# Side-chain swaps in a nanobody against a YbaB/EbfC family protein

The target is a YbaB/EbfC DNA-binding family protein from Actinomycetes.

Target sequence: MQTLLDRYEQATQRLPIAVTSPGGWVTVRRSETGEVSVTLRRHTLARITERELAAELRHALNDAYRTYRDECRKLRRAIFGPDYDEIHTRSGEWAPDISR

Starting nanobody, numbered sequentially along the chain: QVQLVESGGGLVRPGGSLRLSCAASGSIVIFDLMGWYRQAPGKQRELVARITSDGIPGYADSVKGRFTISRDNAKNAVYLQMNSLKPEDTAVYYCNALLDNENDDEYWGQGTQVTVSS

The predicted pose of the binder on its target:
């Protein structure tokens, strides 16, 4: 149990992601060190309006968050087994504290 | 001259799957962005998905979790795997590609029909 928690924490801390906005103008990356960067495609500021850029950025950030969350759920299932999420999401009173 | 040629459209029942393909003919230039737009009758053309040259995808909210975009730079091709298709996915799907050059040259395919019906 403790060794599995260490594996889960290391895997989530090192989990890289990359997503781009629907139009491809904004890319959000998380590195294996946990560093998050946001980059714009060449000519973005000349090609789209501020309102369009704000929408692209919002989509990319939200998609990055959802992607990270979903990948963490996959890792949790892979390390602790397929039933862990159902048990722990139904009742917190008996669930072990896996953050330690 | 560069032409984008789509294939893989057709008629499927709701809940079915299709895989769209688009390949560039007449050039081996690697595009910066490749992707898919769609247009249903009486509606404006809308973005479906795009993918960068290093394989980073982006999706419209309406297709997230159901559609997967991928590309093969060696074949200068882009693919759209469409799962859990719904009647509202019925549209003509257009391949699109952009070069990363001074003019941001943009190319469009002729379109392929996707129909989702009982």
């Amino acid at each position: 149990m403790q060794t599995l928690l260490d594996r889960y924490e290391q895997a989530t801390q090192r989990l890289p992601i990359a997503v781009t906005s629907p139009g491809g103008w904004v890319t959000v990356r998380r590195s294996e060190t946990g560093e998050v960067s946001v980059t714009l495609r060449r000519h973005t500021l000349a090609r789209i309006t501020e309102r369009e850029l704000a929408a692209e950025l919002r989509h990319a950030l939200n998609d990055a968050y959802r992607t990270y969350r979903d990948e963490c759920r996959k890792l949790r299932r892979a390390i602790f087994g397929p039933d862990y999420d159902e048990i722990h999401t139904r009742s917190g009173e008996w669930a072990p504290d896996i953050s330690r | 001259q560069v032409q984008l040629v789509e294939s893989g459209g057709g008629l499927v029942r709701p809940g079915g799957s299709l895989r769209l393909s688009c390949a560039a003919s007449g050039s081996i230039v690697i595009f910066d962005l490749m992707g898919w737009y769609r247009q249903a009758p009486g509606k404006q053309r809308e973005l479906v998905a795009r993918i960068t040259s290093d394989g980073i995808p982006g999706y419209a909210d309406s297709v997230k979790g159901r559609f997967t975009i991928s590309r093969d730079n060696a074949k200068n091709a882009v693919y759209l795997q469409m799962n859990s298709l719904k009647p509202e996915d019925t549209a003509v799907y257009y391949c699109n590609a952009l070069l990363d050059n001074e003019n941001d040259d943009e190319y469009w395919g002729q379109g392929t029909q996707v129909t989702v019906s009982s």

All structures and binding effects here are model predictions, and experiments might show otherwise.

## Leu33 to Lys, Gly58 to Ala, Leu99 to Arg

In the nanobody, Leu33 (CDR1) rests against target Gly24 and Arg41, Gly58 (CDR2) grazes target Thr20, Ser21 and Pro22, and the Leu99 backbone (CDR3) hydrogen-bonds to Arg41. The three swaps make predicted binding weaker. The mutant has no reliable pose, possibly because Arg41 repels the added positive charges.

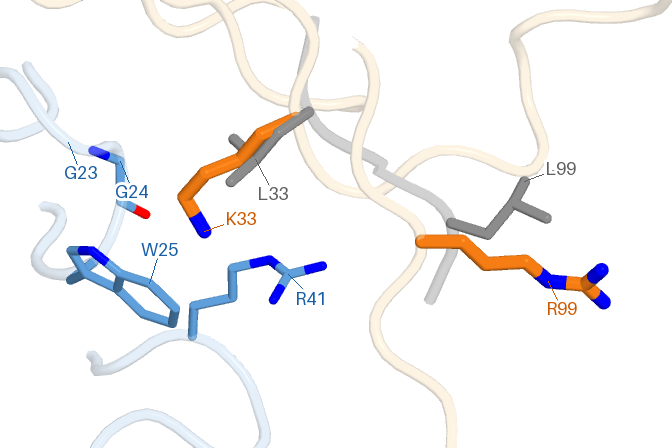
Leu33 to Lys and Leu99 to Arg, overlaid on the parent pose near target Gly24 and Arg41, with old side chains gray, new ones orange and target residues blue. These views use one predicted model apiece and draw its polar contacts as dashes; the text counts only contacts that most of the models share.

## Pro57 to Val, Asp100 to Glu

Pro57 (CDR2) makes a backbone-to-backbone hydrogen bond with target Thr20, and Asp100 (CDR3) forms a salt bridge with target Arg42. Think of the pair as a predicted downgrade to binding. No dependable complex emerges. Valine may loosen a backbone that proline holds in place, or the longer acid may fit less well.

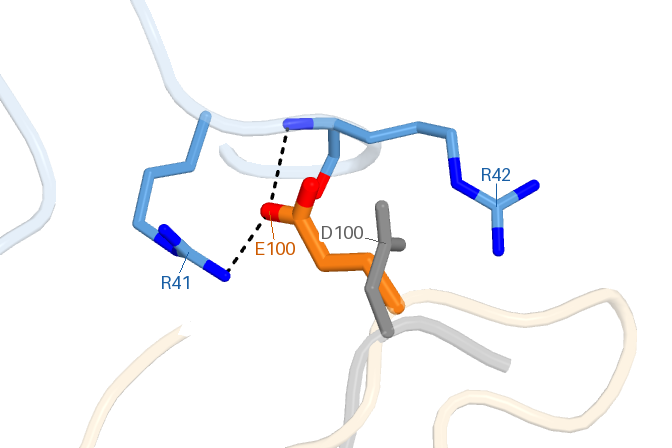
Asp100 to Glu beside target Arg41 and Arg42.

## Leu33 to Asn

Leu33 lies against target Gly24 and the side chain of Arg41. The Asn33 mutant is predicted to bind less strongly than the parent sequence. Its placement is uncertain. Asparagine is similar in size but polar, which suggests that this spot needs leucine's nonpolar surface.

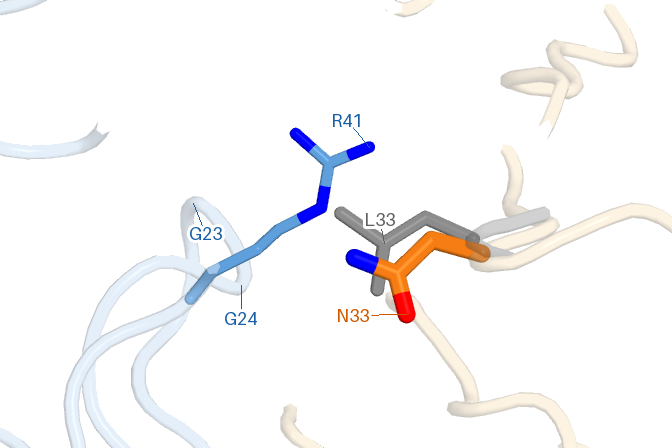
Leu33 to Asn beside target Gly23, Gly24 and Arg41.

## Pro57 to Ile, Leu98 to Ala, Asp104 to Leu

Pro57 bonds to the target's Thr20 backbone. In CDR3, Leu98 leans on target Arg41, while Asp104 forms salt bridges with Arg41 and Arg47 and a hydrogen bond with His43. Under these swaps, interaction with the target is expected to be disfavoured. The pose is unresolved. Leucine cannot replace the acid's polar contacts, though either other swap could also be responsible.

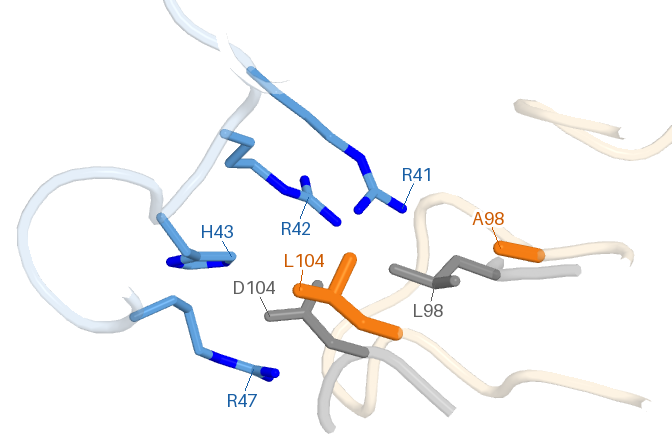
Asp104 to Leu and Leu98 to Ala near target Arg41, His43 and Arg47.

## Tyr59 to Leu

Tyr59 (CDR2) only brushes target Thr20 and Pro22. The swap makes predicted binding stronger, and this mutant becomes the parent sequence. Leu59 keeps just a faint contact with Pro22, so the contacts do not explain the gain.

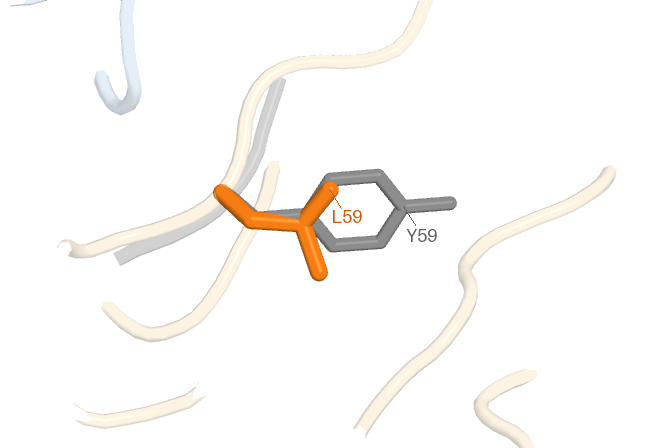
Tyr59 to Leu, with no target residue close enough to draw.

## Gly58 to Asp

Gly58 skims target Thr20, Ser21 and Pro22, where a strand runs into a loop. Think of this swap as a large predicted downgrade to binding. The model cannot place the mutant reliably. A carboxylate is probably costly to bury against this uncharged stretch, especially with target Glu56 nearby.

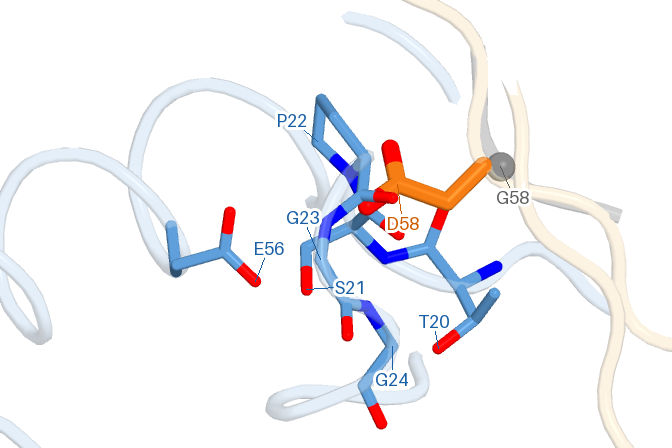
Gly58 to Asp, overlaid on the parent pose near target Thr20, Ser21, Pro22 and Glu56.

## Gly58 to Tyr, Asp104 to Gln

Gly58 offers no side chain to target Thr20, Ser21 and Pro22, while Asp104 engages target Arg41, His43 and Arg47. This mutant is predicted to bind much more strongly than the parent sequence, and replaces it.

Tyr58 lies against Thr20, Ser21, Pro22 and the target's helical His59. Gln104 keeps only a packing contact with Arg47. Nanobody Arg50 shifts its hydrogen bond from the Gly23 backbone to that of Pro22. In CDR3, the Glu102 backbone gains a bond to Arg47, and Leu99 loses its bond to Arg41. The ring plausibly fills space that glycine left empty, but neither swap is tested alone.

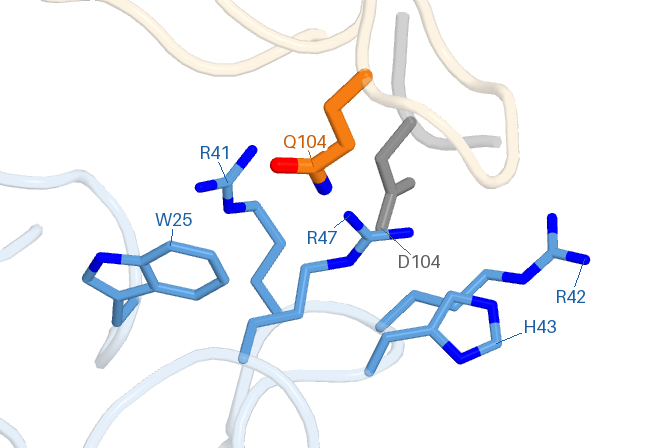
Asp104 to Gln near target Arg41, His43 and Arg47.

## Arg50 to Lys, Ile56 to Leu

In CDR2, Arg50 hydrogen-bonds to the target's Pro22 backbone, and Ile56 covers the strand residues Ala18, Val19, Thr20 and Thr27. With both swaps, interaction is expected to be strongly disfavoured. No trustworthy pose remains. Although the swaps are conservative, lysine has less reach than arginine, and leucine's different branching may not fit the strands.

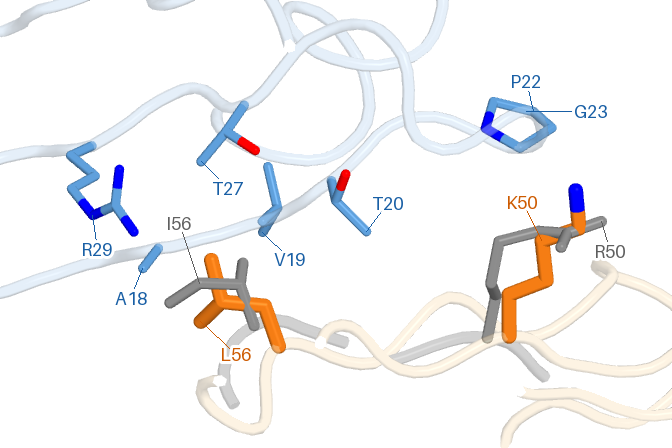
Ile56 to Leu and Arg50 to Lys near target Ala18, Thr20, Pro22 and Thr27.

## Asn101 to Gln

Asn101 (CDR3) makes only glancing contact with target Arg47. The swap leaves predicted binding about the same and is not kept. Gln101 is equally peripheral, which may explain the result, although nanobody Asp100 loses its salt bridge with target Arg42.

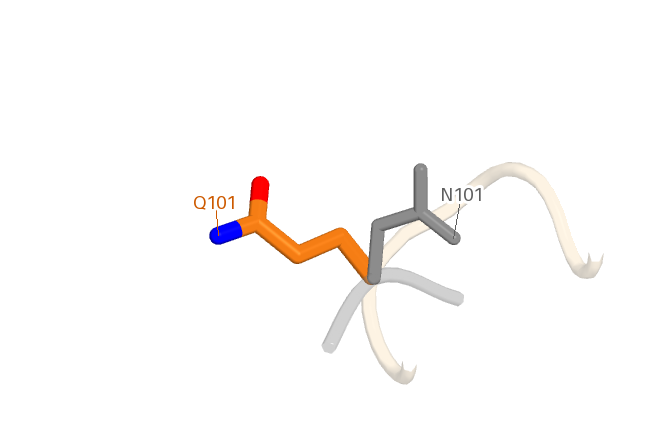
Asn101 to Gln, with no target residue near enough to show.

## Leu33 to Arg, Thr52 to Lys, Pro57 to Ile

Leu33 contacts target Gly24 and Arg41, Thr52 (CDR2) sits against target Thr20, and Pro57 bonds to the Thr20 backbone. Think of the set as a major downgrade to predicted binding. The complex is poorly defined. Long, charged side chains may crowd these close contacts, and the loss of proline could add to the cost.

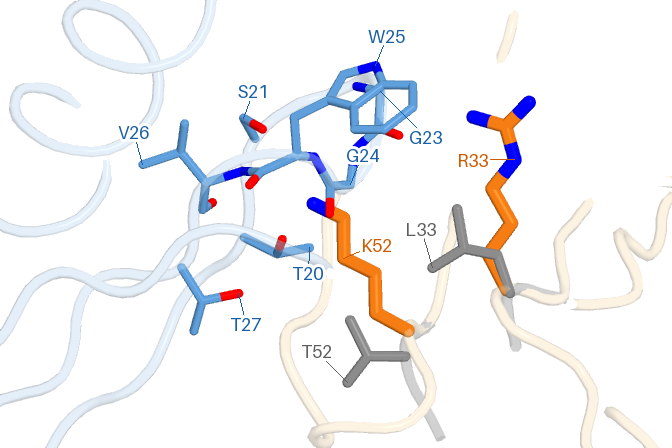
Leu33 to Arg and Thr52 to Lys, overlaid on the parent pose near target Thr20, Gly24 and Thr27.

## Leu33 to Tyr, Ile56 to Pro, Gln104 to Arg

Leu33 meets target Gly24 and Arg41, Ile56 covers the target strands, and Gln104 rests on target Arg47. The mutant is predicted to bind far less strongly than the parent sequence. It finds no settled position. Tyrosine may be too bulky, proline may distort CDR2, and the new arginine would face a like charge.

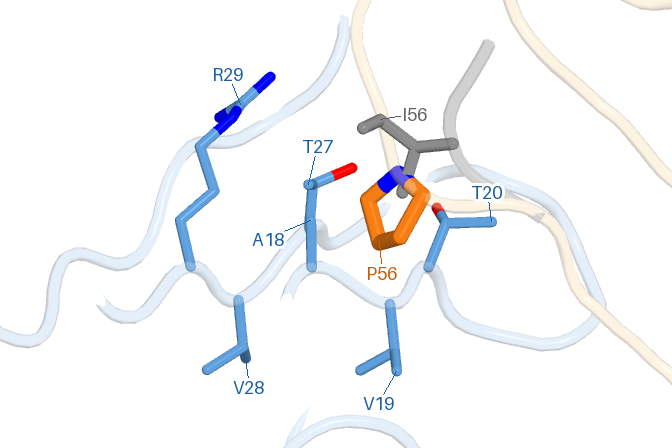
Ile56 to Pro, overlaid on the parent pose near target Ala18, Val19, Thr20 and Thr27.

## Asp54 to Glu, Leu98 to Val, Asn101 to Gln

Asp54 (CDR2) forms a salt bridge with target Arg29, Leu98 now has no consistent target contact, and Asn101 grazes target Arg47. Under these swaps, interaction is expected to be favoured, and the mutant becomes the parent sequence.

Neither Glu54 nor Val98 touches the target consistently, but the Gln101 backbone hydrogen-bonds to Arg47. Nanobody Asp100 trades its Arg42 salt bridge for bridges with Arg41 and Arg47 and a backbone hydrogen bond to Arg42, while nanobody Asp32 loses its bridge with Arg41. A better-seated CDR3 may explain the gain. Gln101 alone is neutral, so at least one other swap seems necessary.

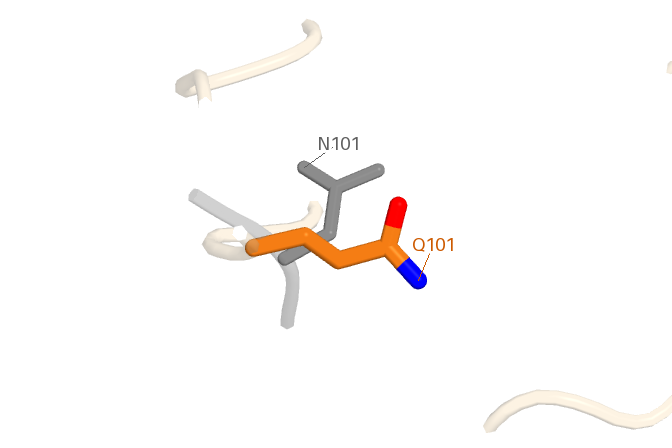
Asn101 to Gln, with no target residue within drawing range.

## Asp32 to Tyr, Gln104 to Glu

Asp32 (CDR1) now lacks a stable partner, and Gln104 hydrogen-bonds to target Arg47. The two swaps make predicted binding weaker.

Tyr32 bonds to the target's Gly24 backbone and lies against Arg41, while Glu104 forms a salt bridge with Arg41. Nanobody Glu54 and Asp100 gain bridges with target Arg29 and Arg42, respectively. However, Leu33 loses contact with Arg41, and position 104 no longer bonds to Arg47. These losses may outweigh the additions, since exposed salt bridges often contribute little.

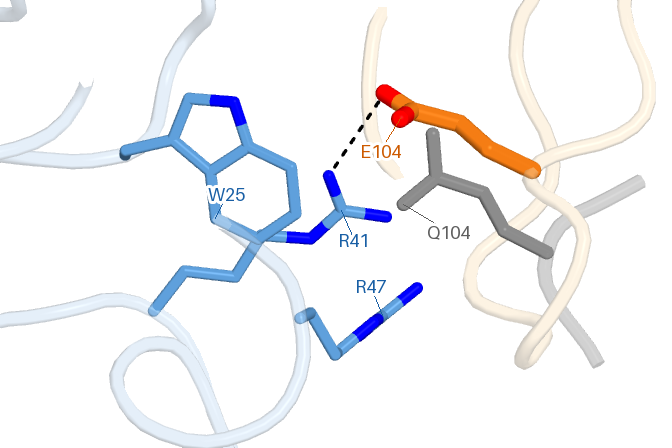
Gln104 to Glu near target Trp25, Arg41 and Arg47.

## Asp32 to Gln, Tyr58 to Phe

Asp32 has no lasting target contact, whereas Tyr58 lies against target Thr20, Ser21, Pro22 and His59. Think of the pair as a steep predicted downgrade to binding.

Phe58 keeps the same neighbours, and Gln32 just reaches target Arg41. Nanobody Gln101 gains contacts with target Gly23, Trp25 and Arg41, but Asp100 loses its bonds to Arg41, Arg42 and Arg47. This CDR3 rearrangement may be the cost, so the missing tyrosine hydroxyl cannot be singled out.

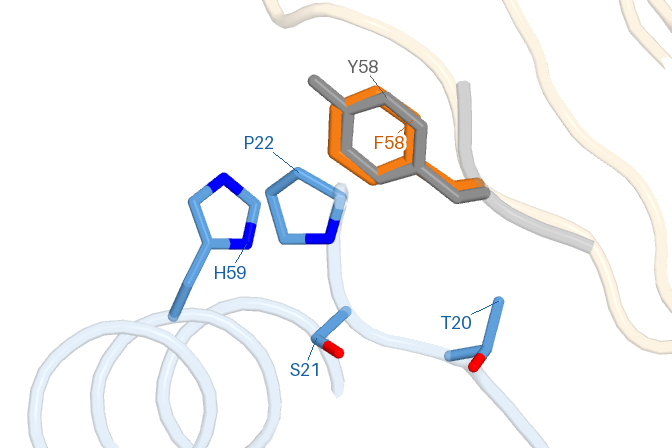
Tyr58 to Phe beside target Thr20, Ser21, Pro22 and His59.

## Leu33 to Tyr, Glu102 to Leu

Leu33 rests against target Gly24 and Arg41, and the Glu102 backbone hydrogen-bonds to target Arg47. The mutant is predicted to bind much less strongly than the parent sequence. Its pose is unreliable. The ring may crowd the Gly24 loop, and Leu102 removes a negative charge near the target's arginines.

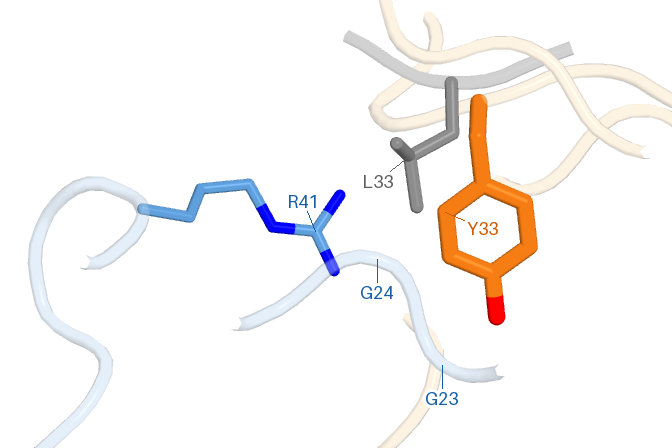
Leu33 to Tyr beside target Gly23, Gly24 and Arg41.

## Tyr58 to Leu

Tyr58 spans target Thr20, Ser21, Pro22 and His59. With leucine here, interaction is expected to be heavily disfavoured. No convincing complex forms in the model. Hydrophobicity alone seems insufficient, perhaps because leucine lacks the flat face and reach needed to join loop and helix.

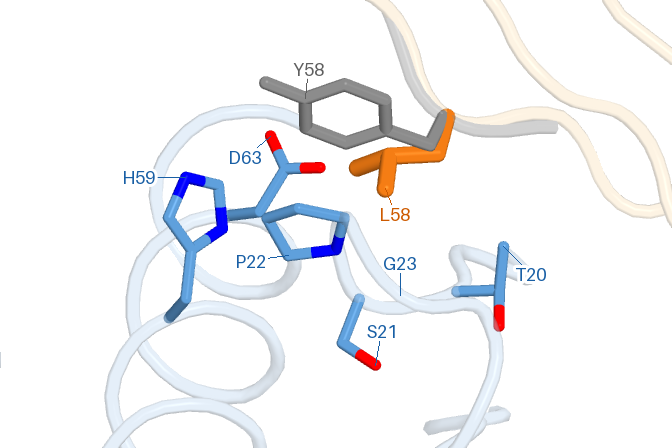
Tyr58 to Leu, overlaid on the parent pose near target Thr20, Pro22 and His59.

## Leu33 to Thr, Tyr58 to Asn, Asn103 to Gln

Leu33 contacts target Gly24 and Arg41, Tyr58 covers target Pro22 and its neighbours, and Asn103 (CDR3) brushes target Arg47. The swaps make predicted binding much weaker. The pose is indeterminate, probably because two packing residues become smaller and more polar.

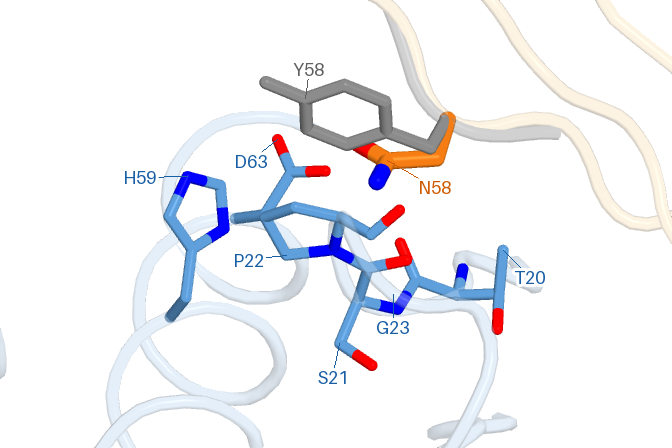
Tyr58 to Asn, overlaid on the parent pose near target Thr20, Pro22 and His59.

## Arg50 to Tyr, Ile56 to Val, Pro57 to Ala

Arg50 and Pro57 bond to the target backbone at Pro22 and Thr20, respectively, and Ile56 covers the adjoining strands. Think of this set as a large downgrade to predicted binding. The model settles on no clear pose. Tyrosine may miss arginine's hydrogen bond, valine covers less surface, and alanine is less rigid than proline.

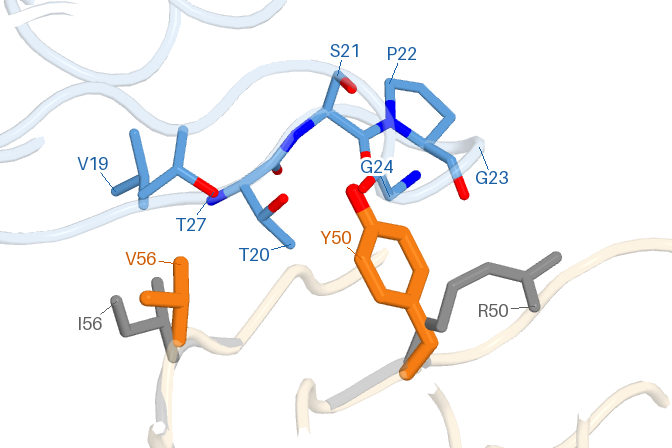
Ile56 to Val and Arg50 to Tyr, overlaid on the parent pose near target Thr20, Pro22 and Thr27.

## The resulting design and what the target wants

The best design carries Asp54 to Glu, Gly58 to Tyr, Tyr59 to Leu, Leu98 to Val, Asn101 to Gln and Asp104 to Gln. It is predicted to bind far more strongly than the starting nanobody, with a confidently modelled interface.

Final sequence: QVQLVESGGGLVRPGGSLRLSCAASGSIVIFDLMGWYRQAPGKQRELVARITSEGIPYLADSVKGRFTISRDNAKNAVYLQMNSLKPEDTAVYYCNAVLDQENQDEYWGQGTQVTVSS

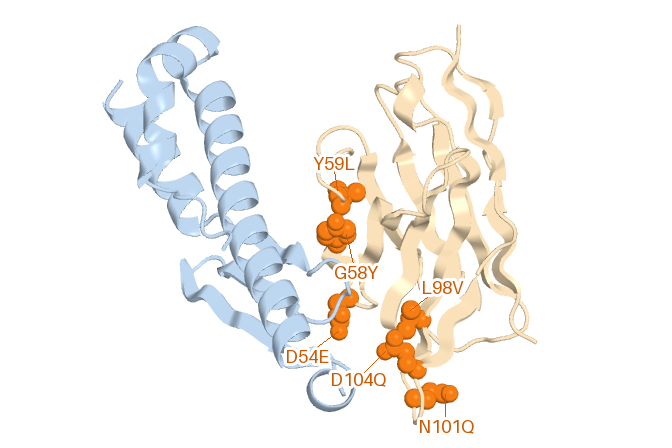
The final complex, with the target pale blue, the nanobody pale orange and side chains that differ from the start as orange spheres.

Along the target's Ala18 to Gly24 stretch, the predictions favour close, shape-matched packing. Nanobody Ile56 and Thr52 cover the strand surface, Pro57 and Arg50 bond to the target backbone, and Tyr58 reaches from Pro22 to His59. Leu33 supplies a medium-sized nonpolar side chain against Gly24 and Arg41. From the framework, Leu47 contacts Pro22, while Asp61 and Lys64 pair with target Arg66 and Asp63, respectively.

At target Arg41, Arg42 and Arg47, the predictions favour one well-placed acid, Asp100, supported by hydrogen bonds to Arg47 from Gln104 and the backbones of Gln101 and Glu102. More salt bridges do not necessarily improve predicted binding.

The predictions argue against a polar residue such as asparagine at nanobody position 33, and against aspartate or leucine at 58. On weaker evidence from combined swaps, they also disfavour adding positive charge near the target's arginines and replacing Arg50, Ile56 or Pro57.